# Designing a minibinder for a bacterial GIY-YIG domain protein

This site is rich in lysine and arginine, with tyrosines set among them and a long, basic N-terminal loop alongside. The chemical problem is to complement that charge while covering enough nonpolar surface to define one binding pose. The target is a bacterial GIY-YIG domain-containing protein, and the binder has 94 residues. All structures here are predicted, and every binding outcome is computed from them rather than measured.

Target sequence: MGKKIKRRDNYFVYIVKCPNNFFYTGYTSNLAKRIKRHNSGHGAKYLRGKLPVKLVFAKQYRNYKNALIEERRVKKLTRREKKRMILAYKKKKIN

Starting binder: SELKRNRAELERLSGEFEDFVEDNPEARGKVRAFIKKVIKEQNLYLPEEEFNDQVGGSPDGAIVLMEEIIEQLKDDPKGSKKLIKLLEDFLASA

Computed backbone of the complex, before any changes:
């Protein structure tokens, strides 16, 4: 039997905003690296032609499963619901 | 060779990986099969439930799993440096 793959203990669900005001929801274990990849043009296919993107929401999780559940939930949210999440996130950063 | 077959398969998968987001079951199946093959070839193991969680939704999950595999290989003194580079190059373009 093979050696078990070690899971990380740091995952993020995030939202980026495109110049055309579209939102993109993602999941990653390295937030800064993934945003840099998006902005270099080597990230998500959806973001081609919509660069640069700006991080507007992030939430950290220690467990991959909780992060994946949240990513699925956030991807299904309406634009208004995402805006509410983003506003709450920004209020925390200001305070 | 194993490495040449992995390189060729990754080249074919690059378009399938992009189609993953479009809820394409065939593309998702090919990505899953490749990751399972790499896990087996490297004598690694992941419980089926964890694998399905990670590779069952979006390409972001598959990306994170491949990054975890890369780190595992880097921590192994006998880990294939050529395979690590191959996977890293693929993820850099994905």
């Amino acid at each position: 039997m093979g050696k078990k793959i070690k899971r990380r203990d740091n995952y993020f669900v995030y939202i980026v905003k495109c110049p055309n005001n579209f939102f993109y929801t993602g999941y990653t274990s390295n937030l800064a690296k993934r945003i840099k990849r998006h902005n270099s043009g080597h990230g998500a296919k959806y973001l081609r032609g919509k660069l640069p993107v700006k991080l507007v929401f992030a939430k950290q999780y220690r467990n991959y499963k909780n992060a994946l559940i949240e990513e699925r939930r956030v991807k299904k949210l309406t634009r208004r619901e995402k805006k509410r999440m983003i506003l709450a996130y920004k209020k925390k950063k200001i305070n | 060779s194993e490495l040449k077959r992995n390189r060729a398969e990754l080249e074919r998968l690059s378009g399938e990986f992009e189609d993953f987001v479009e809820d394409n079951p065939e593309a998702r199946g090919k990505v899953r099969a490749f990751i399972k093959k790499v896990i087996k070839e490297q004598n690694l193991y992941l419980p089926e439930e964890e694998f399905n969680d990670q590779v069952g939704g979006s390409p972001d999950g598959a990306i994170v799993l491949m990054e975890e595999i890369i780190e595992q290989l880097k921590d192994d003194p006998k880990g294939s440096k050529k395979l690590i580079k191959l996977l890293e190059d693929f993820l850099a373009s994905a």

Mutations always refer to the binder. Each variant is made from, and compared with, the parent sequence, meaning the best design up to that point.

## Leu44Lys

Once Leu44Lys is in the sequence, predicted affinity is much lower. Leu44, in a binder loop, packs against target Ile5, whereas lysine finds no stable partner. Binder Ile39 also loses Ile5, and the loop's backbone hydrogen bonds to target Lys3 disappear. The leucine probably helps hold the target's N-terminal segment in place, a job that suits a charged side chain poorly.

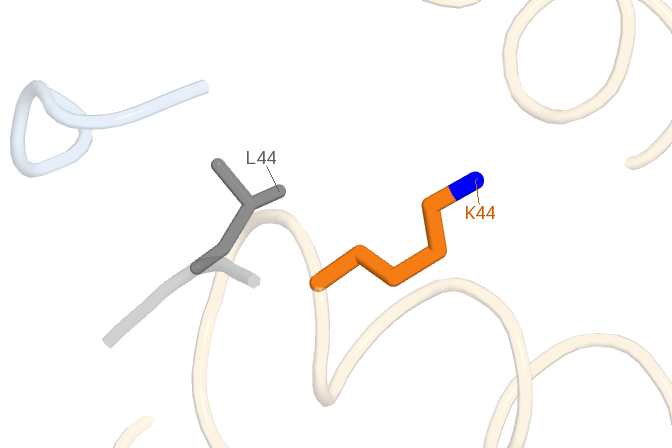
Leu44Lys, with the old binder laid onto the new pose, the old side chain gray and the new one orange; target residues, blue in these close-ups, are too distant to be drawn. Dashes in these pictures mark polar contacts in a single prediction; the text goes by what most predictions agree on, which may be fewer bonds.

## Glu22Lys/Asp60Phe/Glu68Trp

Modeling suggests that with Glu22Lys/Asp60Phe/Glu68Trp the binder loses much of its affinity, and no reliable pose emerges. Glu22 only grazes the target, but the other two are well connected from helix 4. Asp60 pairs with target Arg34 and hydrogen-bonds to the Tyr27 backbone, while Glu68 engages target Arg7, Arg8 and Tyr11. Aromatic rings cannot replace those salt bridges, which may explain the loss.

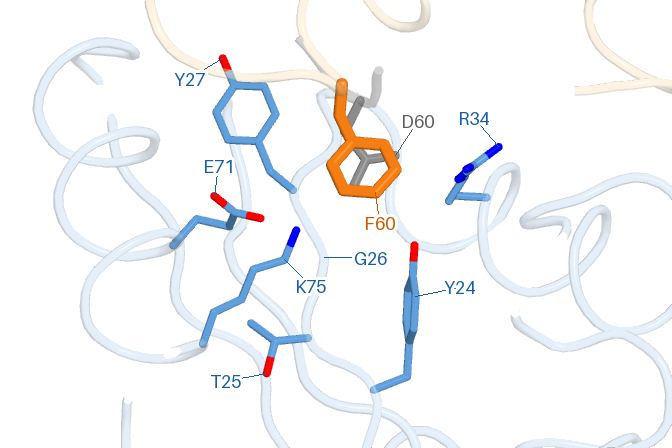
Asp60Phe, with target Tyr27, Arg34, Glu71 and neighbors.

## Ser58Asp/Val64Lys/Ser93Thr

Ser58Asp/Val64Lys/Ser93Thr places far below the parent in predicted binding, without a dependable pose. Val64 in helix 4 normally rests on target Tyr11, Tyr27 and Thr28, an awkward pocket for a charge. Ser58 hydrogen-bonds to target Glu71, which could repel an aspartate. Ser93 is peripheral, though the three effects cannot be separated.

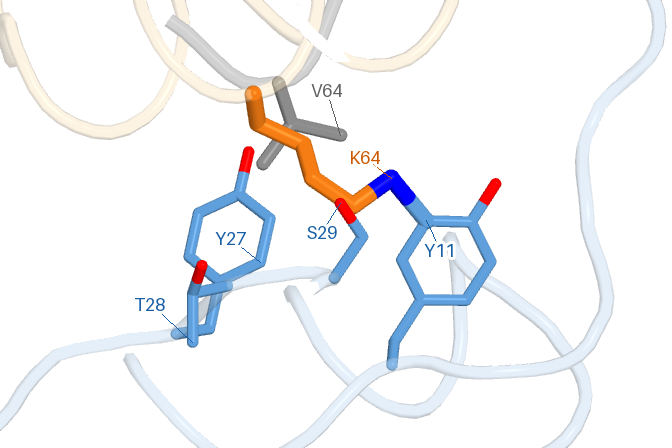
Val64Lys, with target Tyr11, Tyr27, Thr28 and Ser29.

## Glu67Gln/Glu68Asn/Ile69Glu

With Glu67Gln/Glu68Asn/Ile69Glu in place, predicted binding falls sharply and the pose becomes uncertain. The amides remove the charges that pair with target Arg7 and Arg8, and a carboxylate replaces the isoleucine lying against target Ile5. Helix 4 plausibly loses both its polar and its nonpolar hold on the N-terminal loop.

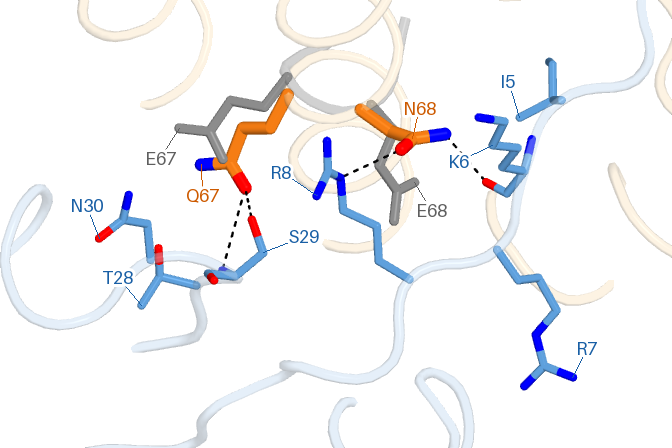
Glu68Asn and Glu67Gln, with target Arg7, Arg8, Ser29 and neighbors.

## Val64Ala/Glu68Lys/Ala92Asp

Once Val64Ala/Glu68Lys/Ala92Asp is introduced, expected affinity is far lower, again with no trustworthy pose. Alanine probably underfills the tyrosine patch, and Lys68 reverses a charge that faced two target arginines. Ala92 in helix 5 contacts target Arg37 through its backbone, so the effect of its side chain is harder to judge.

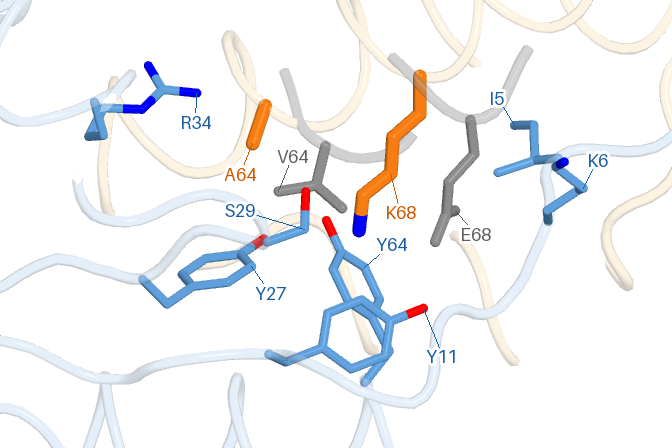
Glu68Lys and Val64Ala, with target Ile5, Tyr11, Tyr27 and neighbors.

## Glu18Val/Asp60Met/Glu67Lys

Modeling indicates a large loss of affinity for Glu18Val/Asp60Met/Glu67Lys. The three acids give up salt bridges to target Arg48, Arg34 and Arg8, respectively. Met60 still packs on target Tyr27 but lacks the backbone hydrogen bond, and Lys67 has no steady partner. Helix 1 picks up contacts with target Lys33 and Arg37, apparently too little to compensate.

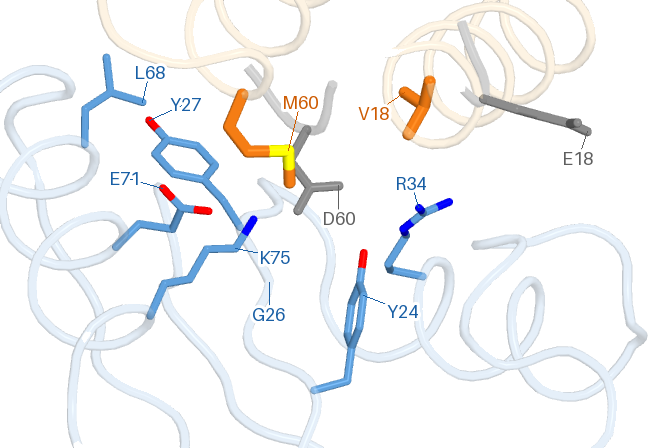
Asp60Met and Glu18Val, with target Tyr27, Arg34, Glu71 and neighbors.

## Lys37Gln

Lys37Gln comes out about level with the parent in predicted binding. Neither side chain at this helix 2 position holds a target contact. A hydrogen bond from binder Gln54 to target Arg7 disappears at little apparent cost. The starting sequence remains the parent.

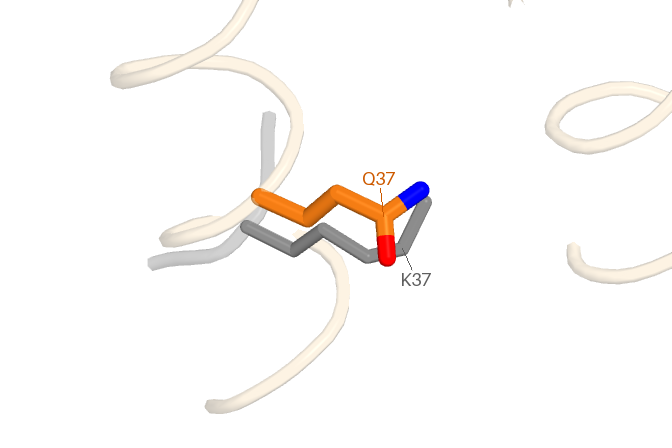
Lys37Gln, with no target residue close enough to be drawn.

## Asp19Thr/Glu22Tyr/Glu71Asp

With Asp19Thr/Glu22Tyr/Glu71Asp in place, predicted binding rises, and this variant becomes the parent. In helix 1, Thr19 gives up the salt bridge to target Lys45, and Tyr22 has no consistent contact in this pose. Binder Asp71 keeps the salt bridge to target Arg8 with a shorter side chain. The contacts do not explain the gain.

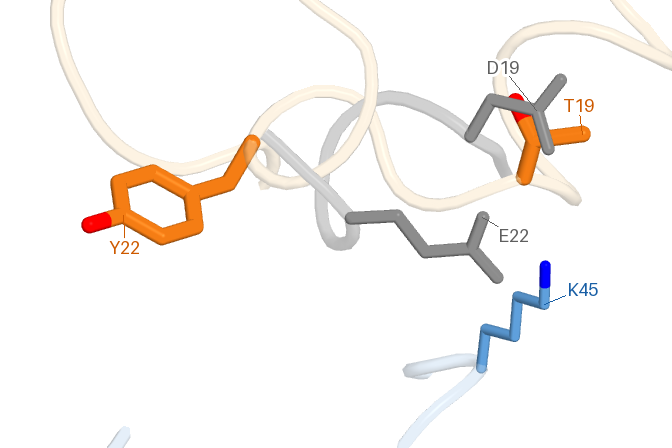
Glu22Tyr and Asp19Thr near target Lys45, with the old binder laid onto the new pose.

## Leu46Phe/Glu50Arg/Leu65Gln

Once Leu46Phe/Glu50Arg/Leu65Gln is added, predicted affinity is much lower. Phe46 still packs on target Ile5, while Gln65 loses what was only a marginal contact there. Arg50 in helix 3 stays against target Tyr64 but forfeits the salt bridges to Lys4 and Arg7. Binder Gln54 and Glu68 lose their bonds to Arg7 too, making the charge reversal the likeliest cause.

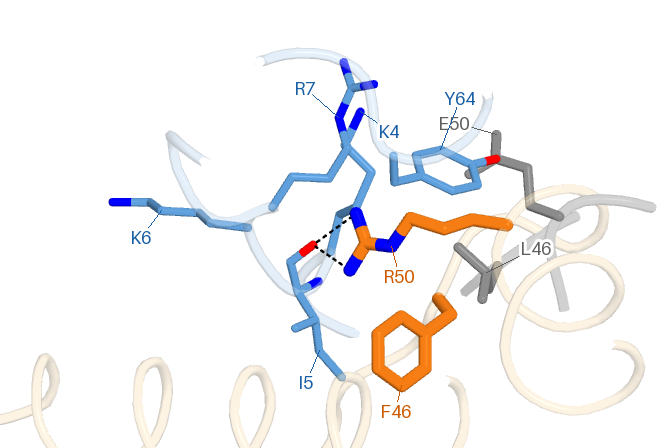
Glu50Arg and Leu46Phe, with target Lys4, Ile5, Arg7 and Tyr64.

## Glu88Lys

Modeling suggests that the binder gains affinity with Glu88Lys, which is carried forward. Neither residue at this helix 5 position has a stable target contact, so the benefit is presumably indirect. Binder Leu91 releases target Arg37, whose hydrogen bond passes to Gly15 in helix 1. Binder Glu11 and Glu18 form salt bridges with target Lys33 and Arg34, respectively.

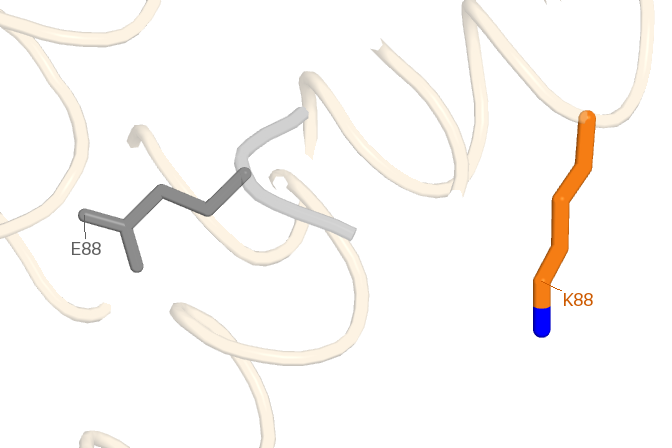
Glu88Lys, with the old binder laid onto the new pose and no target residue close enough to be drawn.

## Glu11Met/Asp60Gln/Glu67Gln

Glu11Met/Asp60Gln/Glu67Gln places far below the parent in predicted binding, and no convincing pose is found. The mutations remove the acids paired with target Lys33, Arg34 and Arg8. Glutamine can still hydrogen-bond, so the result hints that charge itself matters at one or more of these positions.

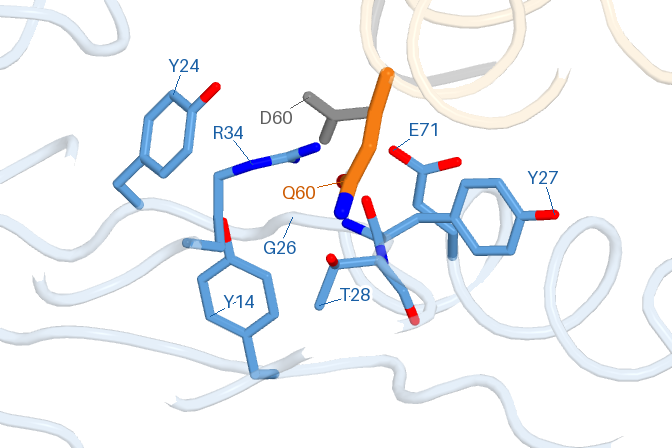
Asp60Gln, with the variant laid onto the earlier pose, near target Tyr27, Arg34 and Glu71.

## Ala8Lys

With Ala8Lys in place, predicted binding stays about level, and the parent is retained. This helix 1 position lacks a lasting target contact before or after. Binder Leu65 gains packing on target Ile5, while Glu11 loses its salt bridge to target Lys33, suggesting that this bridge is dispensable.

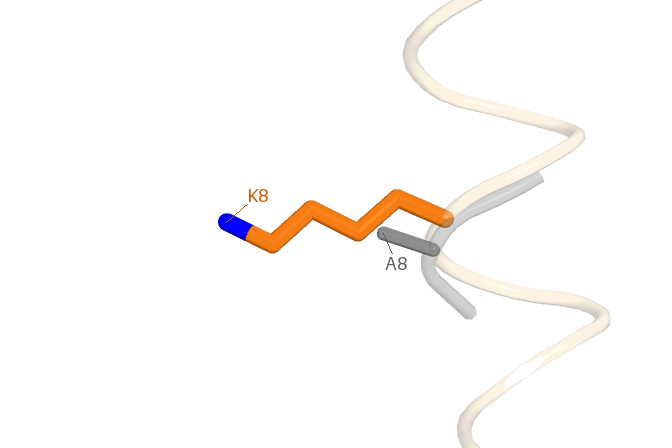
Ala8Lys, with no target residue close enough to be drawn.

## Glu18Asp/Leu44Tyr/Glu67Asp

Once Glu18Asp/Leu44Tyr/Glu67Asp is in the sequence, expected affinity is lower. Tyr44 keeps target Ile5 and adds Lys3. Asp18 retains its salt bridges to target Arg34 and Arg37 but stops packing on Arg37, and Asp67 switches from target Arg8 to Lys33 and Arg34. Binder Gly15, Thr19 and Tyr22 lose hydrogen bonds to Arg37 or Arg34. Reach may therefore matter even when charge is conserved.

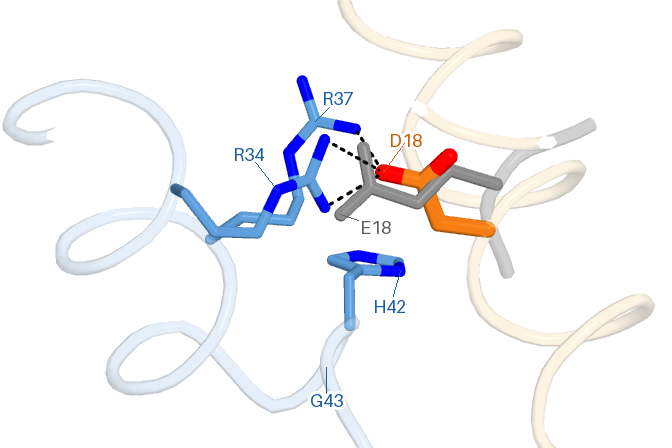
Glu18Asp, with target Arg34, Arg37, His42 and Gly43.

## Ile39Gln/Asp53Glu/Glu68Ala

Modeling points to reduced affinity for Ile39Gln/Asp53Glu/Glu68Ala. Gln39 still lies against target Ile5, and Glu53 keeps the salt bridge to target Lys65. Ala68, however, abandons the whole network with target Arg7, Arg8 and Tyr11, the most probable source of the decline.

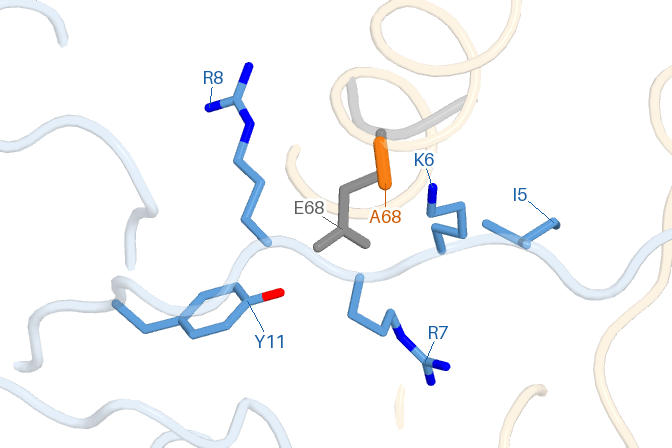
Glu68Ala, with target Arg7, Arg8, Tyr11 and neighbors.

## Gly61Arg/Glu68Gln/Asp71Tyr

Gly61Arg/Glu68Gln/Asp71Tyr falls below the parent in predicted binding. Arg61 in helix 4 adds packing on target Tyr27 and Leu68 and pairs with target Glu71, though it approaches the like-charged target Arg72. Gln68 keeps the hydrogen bond to target Tyr11, and both it and Tyr71 pack on target Arg8. Their salt bridges to Arg7 and Arg8 are gone, which may outweigh the added packing.

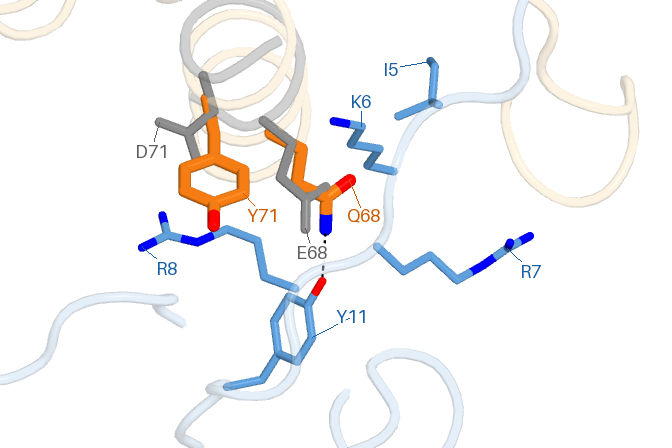
Glu68Gln and Asp71Tyr, with target Arg7, Arg8, Tyr11 and neighbors.

## Gly15Asp/Ala27Leu/Gln54Lys

With Gly15Asp/Ala27Leu/Gln54Lys in place, predicted binding rises, and the mutations are kept. Asp15 preserves the backbone hydrogen bond to target Arg37 and adds salt bridges to Lys33 and Arg37, while binder Tyr22 settles against target Arg34 and His38. Leu27, in a loop, makes no steady contact. Lys54 trades hydrogen bonds with target Arg7 and Tyr27 for packing on target Tyr64, despite the nearby charge of Arg7. Asp15 is the most plausible contributor, but no variant isolates it.

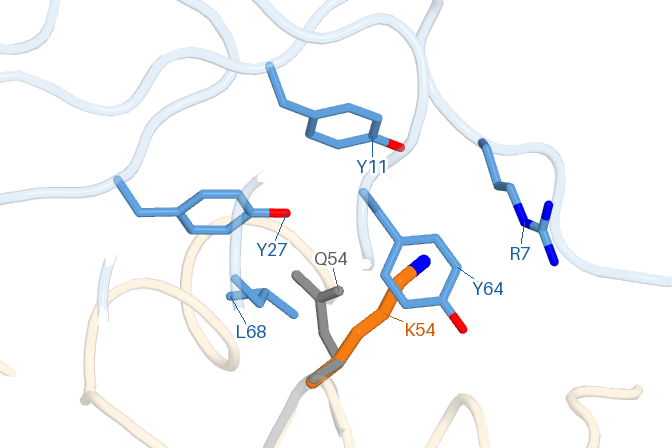
Gln54Lys, with target Arg7, Tyr27, Tyr64 and neighbors.

## The resulting design

The best design overall combines Gly15Asp/Asp19Thr/Glu22Tyr/Ala27Leu/Gln54Lys/Glu71Asp/Glu88Lys. Its predicted binding is far better than that of the starting binder, and its interface is modeled with confidence.

Final binder: SELKRNRAELERLSDEFETFVYDNPELRGKVRAFIKKVIKEQNLYLPEEEFNDKVGGSPDGAIVLMEEIIDQLKDDPKGSKKLIKLLKDFLASA

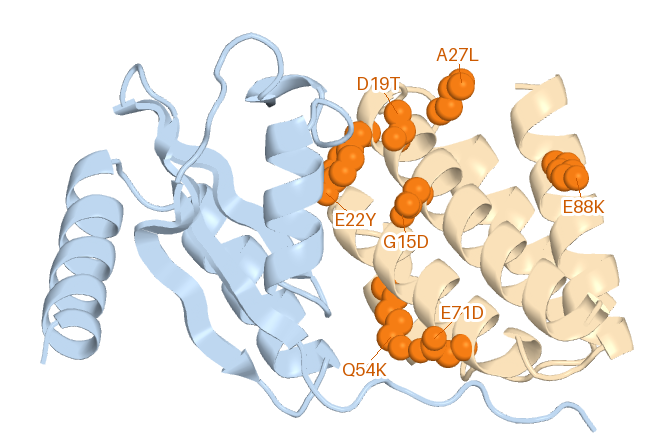
The final complex, with the target pale blue, the binder pale orange and side chains that differ from the start as orange spheres.

## What this target wants

The predictions favor well-placed acids around small nonpolar contacts. On binder helix 4, Asp60 meets target Arg34 and the Tyr27 backbone, Glu67 and Asp71 pair with target Arg8, and Glu68 bonds to the Arg8 backbone and Tyr11. Between them, Val64 covers the target's tyrosine patch. Every variant altering position 60, 64, 67 or 68 fares worse, although always alongside other mutations.

The target's N-terminal loop is best served by hydrophobic side chains around Ile5, from binder Ile39, Leu44, Leu46 and Ile69, with backbone pairing from Asn43 and Tyr45. On helix 3, the models favor acids at 50 and 53, facing target Arg7 and Lys65. On helix 1, they favor Asp15 and Glu18 against target Lys33, Arg34 and Arg37, with Tyr22 packed alongside.

The predictions argue against neutralizing or reversing the central acids, placing charge at Leu44 or Val64, and assuming that aspartate can always replace glutamate. Lysine is tolerated at position 8 and favored at 88, both outside the contact surface, so where a charge sits appears to matter more than the binder's net charge.